Binder substitutions against a cupin type-2 domain-containing protein

The target was a cupin type-2 domain-containing protein.

Target sequence: MEKVAIDEVDVVNNPLGVHSVRKPVSGALGTDDFAMNYFELEPGESFSGGLHTHHDQEEVFYVQEGEATFEVGREREEVSVAAGEVIRFAPGEFQMGTNESDERTIGFALGAPKARHDFEEMESIVPCRECGEETAHELDLTEEGAFHLTCTECGTEFTMG

Starting binder: GKLNISAEVYKDENGRRQVTVKINGDELIEELQDFIAYAGGKPTNREMAEFVVSELVENSSEEYSDDELEDILLGLMIVIQLFQILYF

Predicted starting complex, target first:
């Protein structure tokens, strides 16, 4: 049995300032089968920096205080999640949650099973210049650790590393 | 800052556009963190990618066309977005 106070869990933020507070609670608890992160979002901040899916995980978001707006699917249909509400995304469902309000949002994100090292099960919706619109892009890591991205519609590739 | 960066843009044998950027990922993150600190607020992905493109142009001996720079810029925006997703 493990118990931690949220106040005692260290902040481990995204290095590019996506959210003001992220605390990896599941790491502090030593969970094996799921990831759980505590978040504080100032107005305009998000749980993640983009519309994406994980084909090998389900994700659940709980809003404790304030509200979050989720963009859902490739069309970015909006769903509001207020305090006391929970939303689930199946594997393959695209999502991005943002605090579009003028007050702070506090919530939790859970992912199960626990994240793997393999990025090949992830897709992101990003602009494609060749297609002239947003399309799904597959992510790979090369053996050298470089990022390799491929547009699923036209096959344009980008490598960085 | 000082960023060791280079890029190559070409079409492969199937006519598919290929963009390759050579950069150390940790150095990129550190330079972006410095840029964010000087910006006085959260820059957009495009603003961060434009900063990296300006470093590429300044530090590379290669000259790039406007079309090549736009291809590099868009690819960098995607990777910057991925850095923001992968820490979730």
């Amino acid at each position: 049995m493990e118990k931690v106070a949220i106040d005692e869990v260290d902040v481990v933020n995204n290095p590019l300032g996506v959210h003001s507070v992220r605390k990896p609670v599941s790491g502090a608890l030593g969970t094996d089968d799921f990831a759980m992160n505590y978040f504080e979002l100032e107005p305009g901040e998000s749980f993640s920096g983009g519309l994406h899916t994980h084909h090998d995980q389900e994700e659940v978001f709980y809003v404790q205080e304030g509200e979050a707006t989720f963009e859902v699917g490739r069309e970015r249909e909006e769903v509001s999640v207020a305090a006391g509400e929970v939303i689930r995304f199946a594997p393959g469902e695209f999502q991005m949650g943002t605090n579009e309000s003028d007050e702070r949002t506090i919530g939790f994100a859970l992912g199960a099973p626990k994240a793997r090292h393999d990025f090949e099960e992830m897709e992101s919706i990003v602009p494609c210049r060749e297609c002239g619109e947003e399309t799904a892009h597959e992510l790979d890591l090369t053996e050298e650790g470089a990022f390799h991205l491929t547009c699923t519609e036209c096959g344009t590739e980008f490598t960085m590393g | 800052g000082k960023l060791n960066i280079s890029a190559e843009v070409y079409k492969d044998e199937n006519g598919r556009r290929q963009v390759t950027v050579k950069i150390n990922g940790d150095e990129l993150i550190e330079e972006l963190q410095d840029f964010i600190a000087y910006a006085g607020g959260k820059p957009t992905n495009r603003e961060m990618a434009e900063f990296v493109v300006s470093e590429l142009v300044e530090n590379s001996s290669e000259e790039y066309s406007d079309d090549e720079l736009e291809d590099i810029l868009l690819g960098l925006m995607i990777v910057i977005q991925l850095f923001q997703i992968l820490y979730f």

All structures here were computed models, and all binding outcomes were predicted rather than measured.

1. With L32P in place, the target was predicted to be engaged far worse than by the starting design, which remained the running best. Leu32, in the binder's first helix, had rested against target Leu16, whereas the candidate could not be placed reliably on the target. Proline lacks the amide hydrogen needed for helical hydrogen bonding, so the damage probably extended to the helix itself.

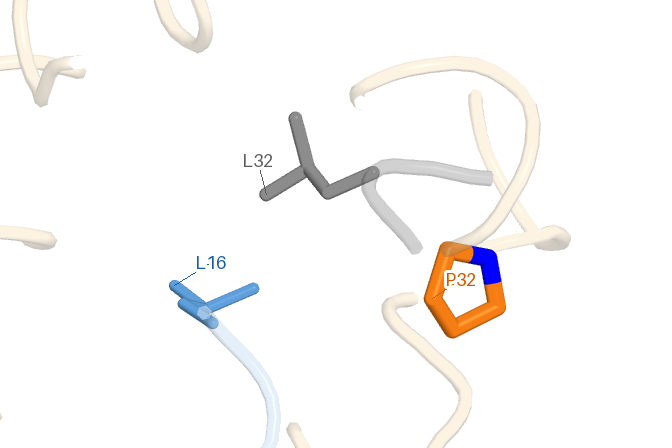
L32P beside target Leu16, with the old side chain in gray, the new one in orange and target residues in blue. Dashes in these pictures mark polar contacts in a single prediction; only those that persist from model to model count as bonds in the text.

2. Predicted affinity for the F88W candidate stayed about the same, and it was not kept. Phe88, at the binder's C terminus, had sat among target Phe39, Phe47, Phe61 and Ala109. The larger tryptophan lost these neighbors and only grazed target Asn14. The contacts did not explain why leaving this hydrophobic pocket cost so little.

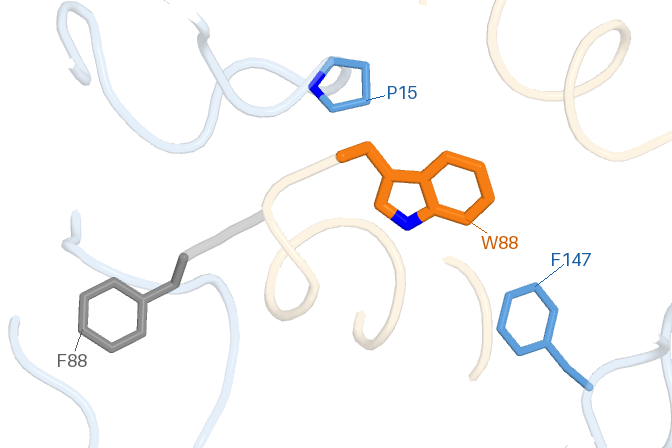
F88W, shown with target Pro15 and Phe147.

3. The I85D substitution seemed to do little to modeled binding and was set aside. In the binder's third helix, Ile85 had touched target Gly49, Gly50, His52 and Met122. Aspartate instead met target Ser48 and hydrogen-bonded to the Gly49 backbone, as did binder Asn45. These polar contacts may have offset the lost packing.

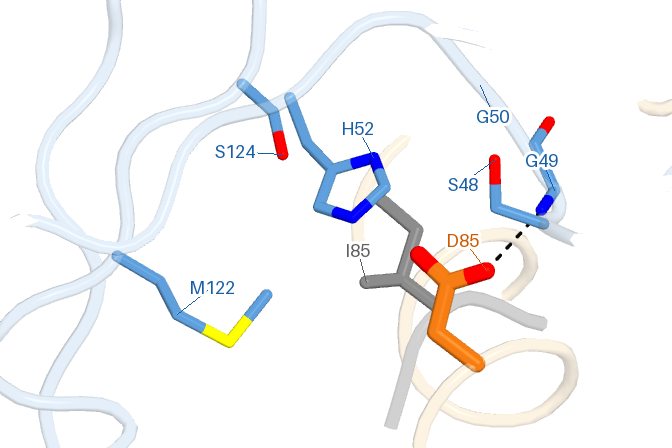
I85D among target Ser48, Gly49, Gly50, His52 and Met122.

4. With R16Y+I23T, predicted engagement roughly matched that of the running best, which stood. In the binder's second strand, Tyr16 gained a hydrogen bond to the backbone of target Cys154, which arginine had only brushed, while Thr23 lost most of isoleucine's contact with target Met160. Binder Arg17 and Val19 also lost backbone bonds to target Glu157. Gains and losses may have canceled, but neither substitution was tested alone.

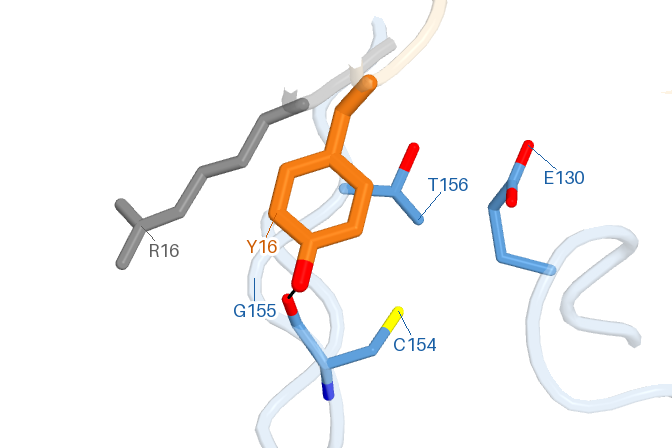
R16Y near target Cys154, Gly155 and Thr156.

5. Predicted affinity for V19H+I78G went up, and this candidate became the running best. In the second strand, His19 kept valine's backbone bonds to target Glu157 and Thr159 and its packing against Phe158, adding a hydrogen bond to the Glu157 backbone. In the third helix, Gly78 gave up most of isoleucine's contact with target Val126 and Leu149, while binder Gln81 now reached Val126 and binder Leu82 moved from Leu149 to target Phe147. Removing bulk may have let the helix settle differently, though this comparison could not apportion the credit.

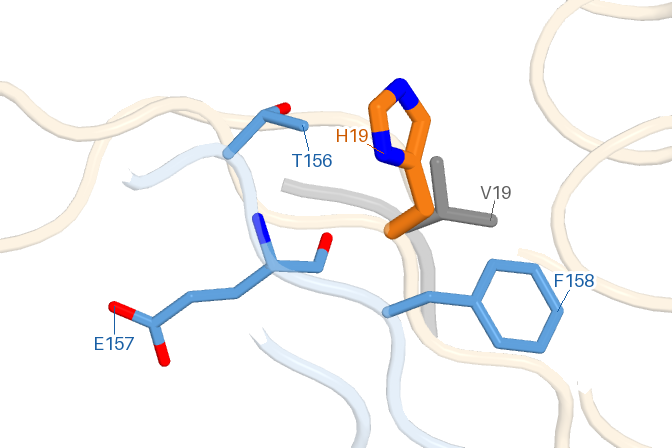
V19H alongside target Thr156, Glu157 and Phe158.

6. The V79F substitution appeared to make no difference to computed binding and was dropped. Val79, in the third helix, already lay against target Phe158 and Met160. Phenylalanine extended this to target Phe147, Leu149 and Thr159, but the smaller hydrophobic side chain apparently sufficed.

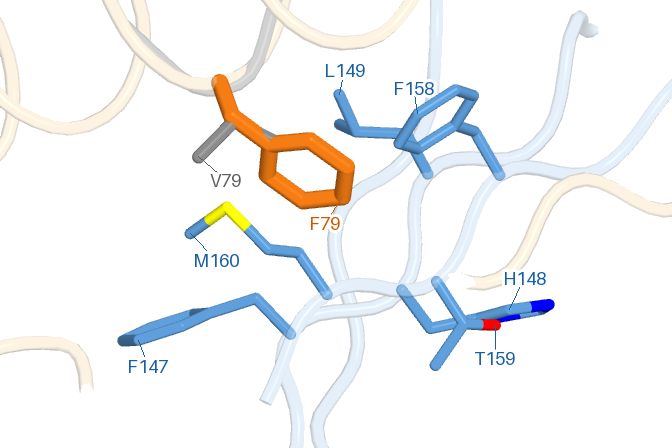
V79F with target Phe147, Leu149, Phe158, Thr159 and Met160.

7. Carrying F88V, the binder was expected to engage the target about as well as the running best, so Phe88 stayed. Valine lay against target Asn14 and Arg22 instead of the aromatic pocket. Together with F88W, this suggested that filling the pocket contributed little to the prediction.

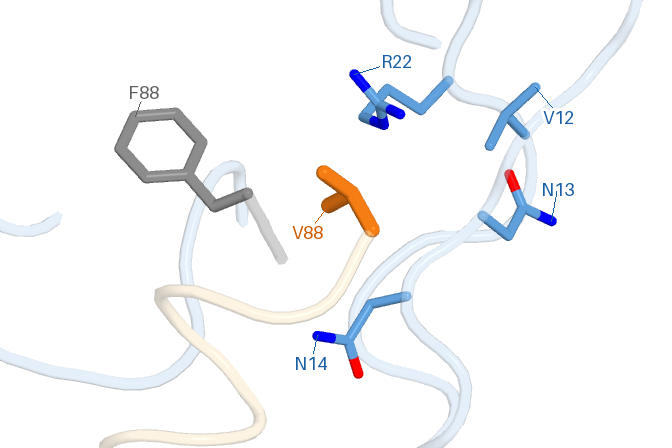
F88V near target Val12, Asn13, Asn14 and Arg22.

8. Computed affinity for the L74Y candidate rose sharply, making it the running best. Leu74, in the third helix, had leaned only on target Arg129, whereas tyrosine covered Pro127, Cys128 and Arg129. A flat aromatic ring packs well against proline and the long arginine side chain, which plausibly accounted for the gain.

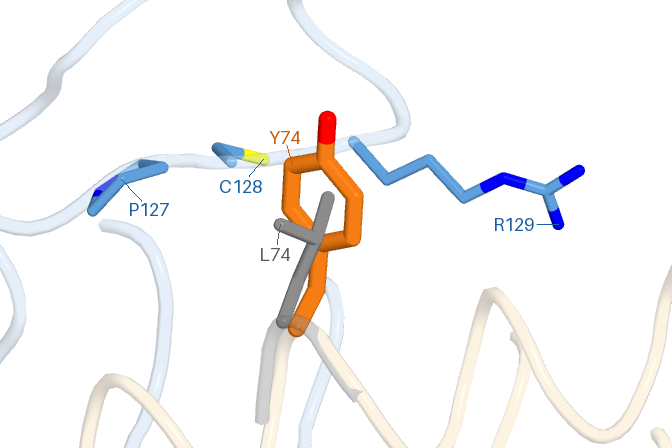
L74Y beside target Pro127, Cys128 and Arg129.

9. The K22R substitution had no apparent effect on predicted binding and was not retained. At this second-strand position, both lysine and arginine only skimmed target Gly161, so the exchange altered neither charge nor contacts.

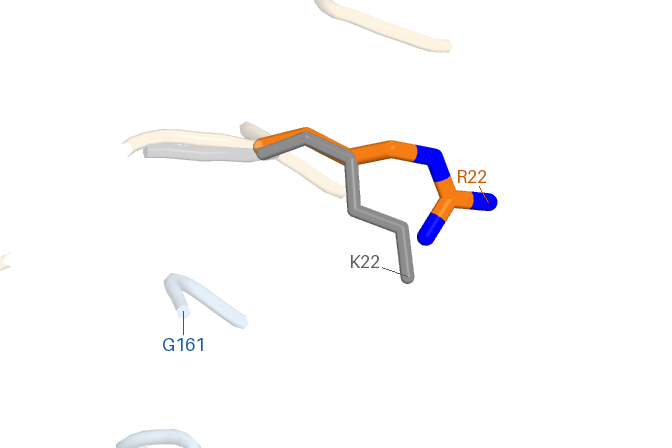
K22R near target Gly161.

10. With H19V in place, modeled engagement was better than with the running best, and the restored valine was carried forward. Histidine's extra hydrogen bond disappeared, but the backbone bonds to target Glu157 and Thr159 and the packing against Phe158 remained. Valine's preference for strands may have mattered more than that bond. The result also pointed to I78G as the likely source of the gain in candidate 5.

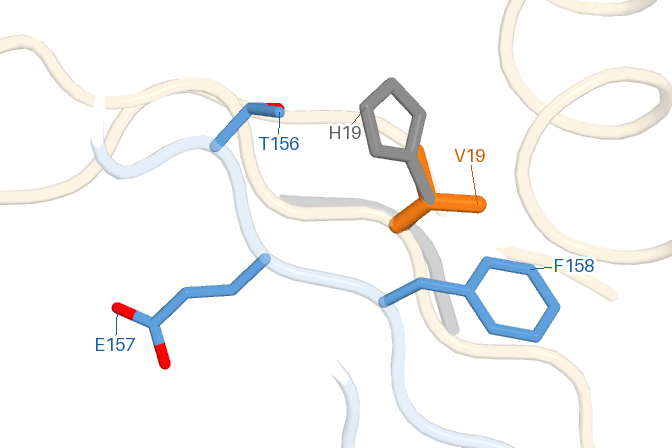
H19V alongside target Thr156, Glu157 and Phe158.

11. Predicted affinity for R17K+G25I increased, and both substitutions entered the running best. In the second strand, Lys17 preserved arginine's salt bridge to target Glu130 and backbone bond to Glu157, and packed against Glu130 and Thr156, although it lay near the like-charged target Arg129. In the first helix, Gly25 had made no lasting contact, whereas isoleucine reached target Phe147, Met160 and Gly161. This hydrophobic packing was a plausible cause, but the two effects were not separated.

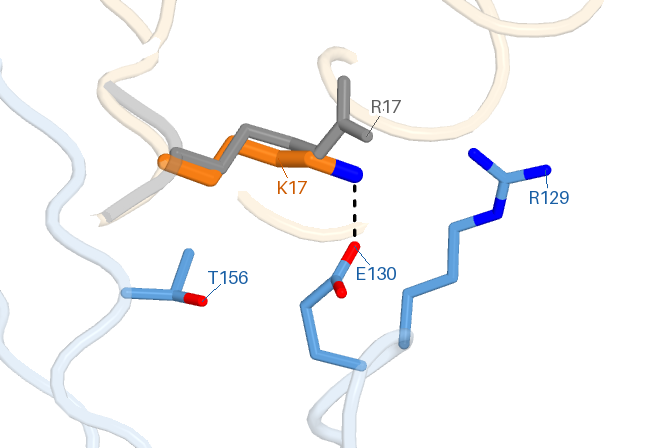
R17K with target Arg129, Glu130 and Thr156.

12. The K17T substitution seemed neutral for modeled binding, and lysine stayed. Threonine kept the backbone bond to target Glu157 and replaced the salt bridge to target Glu130 with a hydrogen bond. Binder Lys11 formed its own salt bridge to Glu130, perhaps compensating.

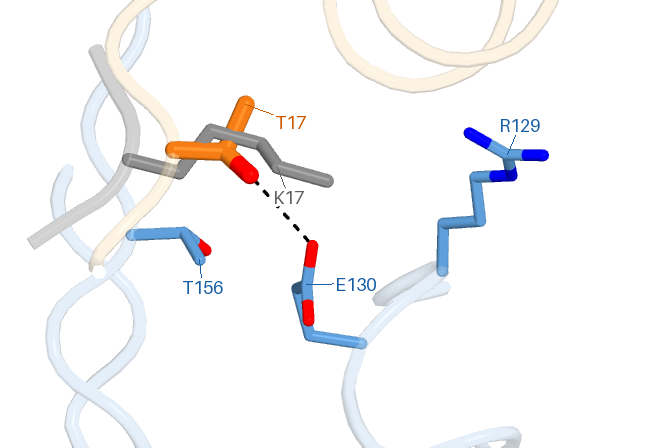
K17T with target Arg129, Glu130 and Thr156.

13. With I25K, the target was predicted to be held about as well as by the running best, which was unchanged. Lysine still packed against target Phe147, presumably through its aliphatic stem, but no longer against Met160 or Gly161. Those two contacts therefore seemed dispensable at this position.

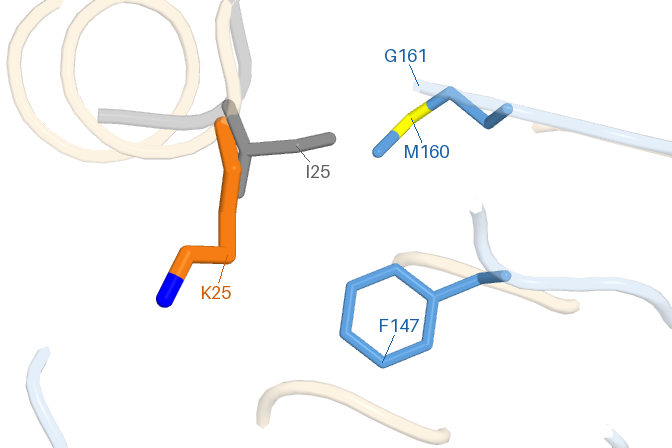
I25K near target Phe147, Met160 and Gly161.

14. Expected affinity for L82M+Q84L, both in the third helix, remained about level, and neither was kept. Met82 retained leucine's contacts with target Leu139 and Phe147 and added Phe119 and Leu149. Leu84, like glutamine, touched target Leu16, Val18 and Gly49 and made a backbone bond to Gly49. Packing lost elsewhere, against target Pro15 and Met122, may have balanced the additions.

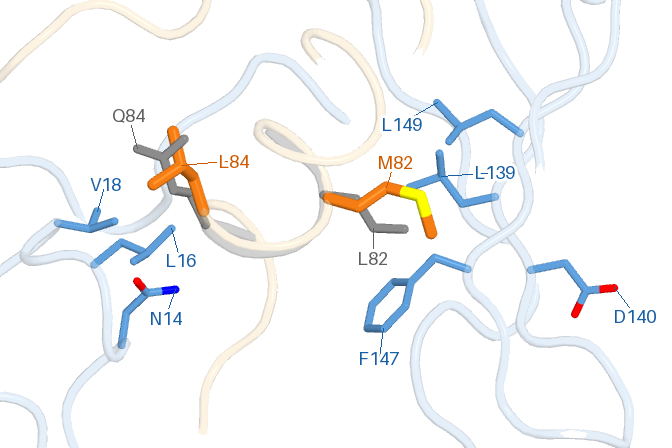
L82M+Q84L among target Leu16, Val18, Leu139, Phe147 and Leu149.

15. The L76P+M77V pair appeared to hurt predicted binding severely and was rejected. Binder Leu76 and Met77 had contacted target Phe158 and Pro127, respectively, but the candidate yielded no trustworthy bound arrangement. Proline within the third helix was the likelier cause, by analogy with L32P, although valine also suits helices less well than methionine does.

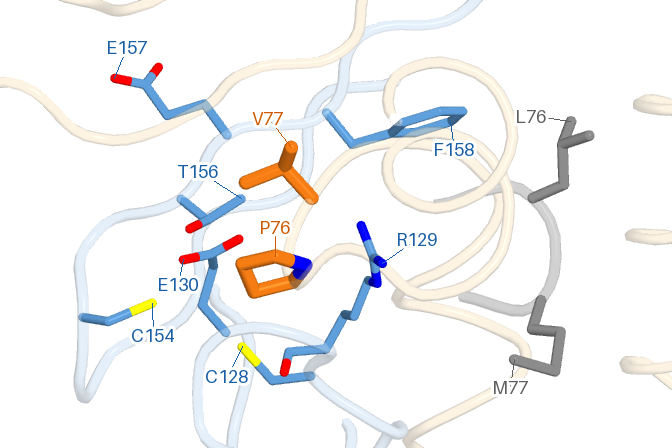
L76P+M77V, shown with target Cys128, Arg129, Glu157 and Phe158.

16. With I72T+Q81S, computed engagement was about equal to that of the running best, and the pair was not adopted. In the third helix, position 72 hardly reached target Phe158 as either residue. Gln81 had packed against target Gly50 and Val126 and hydrogen-bonded to the Ile125 backbone, while the shorter serine made only glancing contacts. Why this loss was tolerated was unclear.

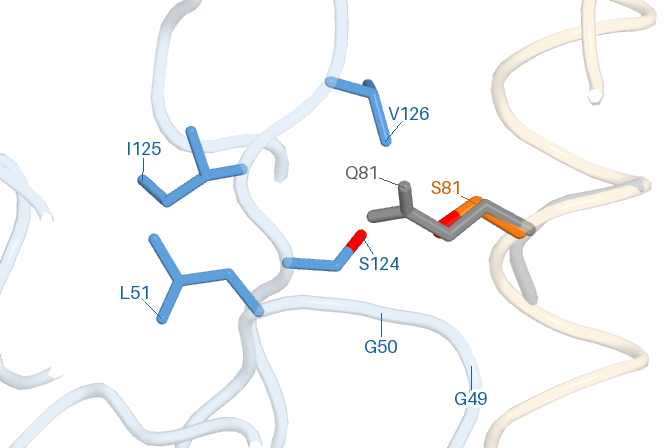
Q81S near target Gly49, Gly50, Ile125 and Val126.

The best design overall was candidate 11, which differed from the start by R17K+G25I+L74Y+I78G. It was predicted to bind far better than the start, with a confidently modeled interface.

Final binder: GKLNISAEVYKDENGRKQVTVKINIDELIEELQDFIAYAGGKPTNREMAEFVVSELVENSSEEYSDDELEDILYGLMGVIQLFQILYF

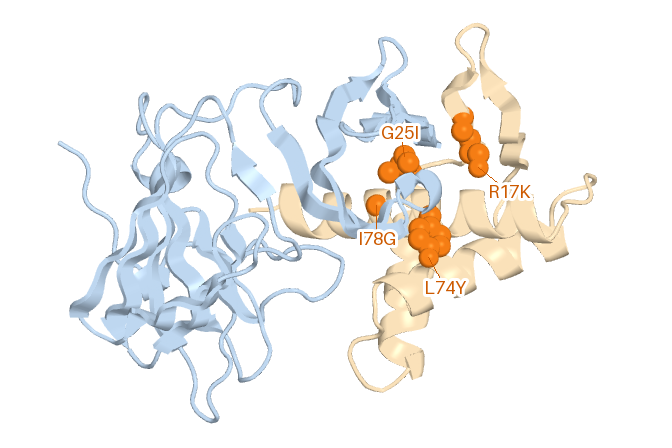
The final complex, with the target in pale blue, the binder in pale orange and side chains that differ from the start as orange spheres.

The predictions favored a binder whose second strand paired, through the backbone of positions 17, 19, 21 and 23, with target Glu157, Thr159 and Gly161, and they preferred valine to histidine at 19. Hydrophobic binder residues at 19, 21, 25, 28, 79, 82 and 83 covered the target patch formed by Phe147, Phe158 and Met160, while the first helix met target Pro15 and Leu16. The clearest side-chain preference was for tyrosine at binder position 74, against target Pro127 to Arg129, where binder Asp67 and Asp71 also formed salt bridges to Arg129. A very small residue at 78 was probably favored too.

Binder position 17 accepted lysine or threonine opposite target Glu130, and 25 accepted isoleucine or lysine against target Phe147. Extra bulk at binder position 79 brought no predicted benefit, and 88 tolerated both larger and smaller hydrophobic residues. Above all, the predictions argued against proline within the interface helices, a feature of both candidates that fared far worse.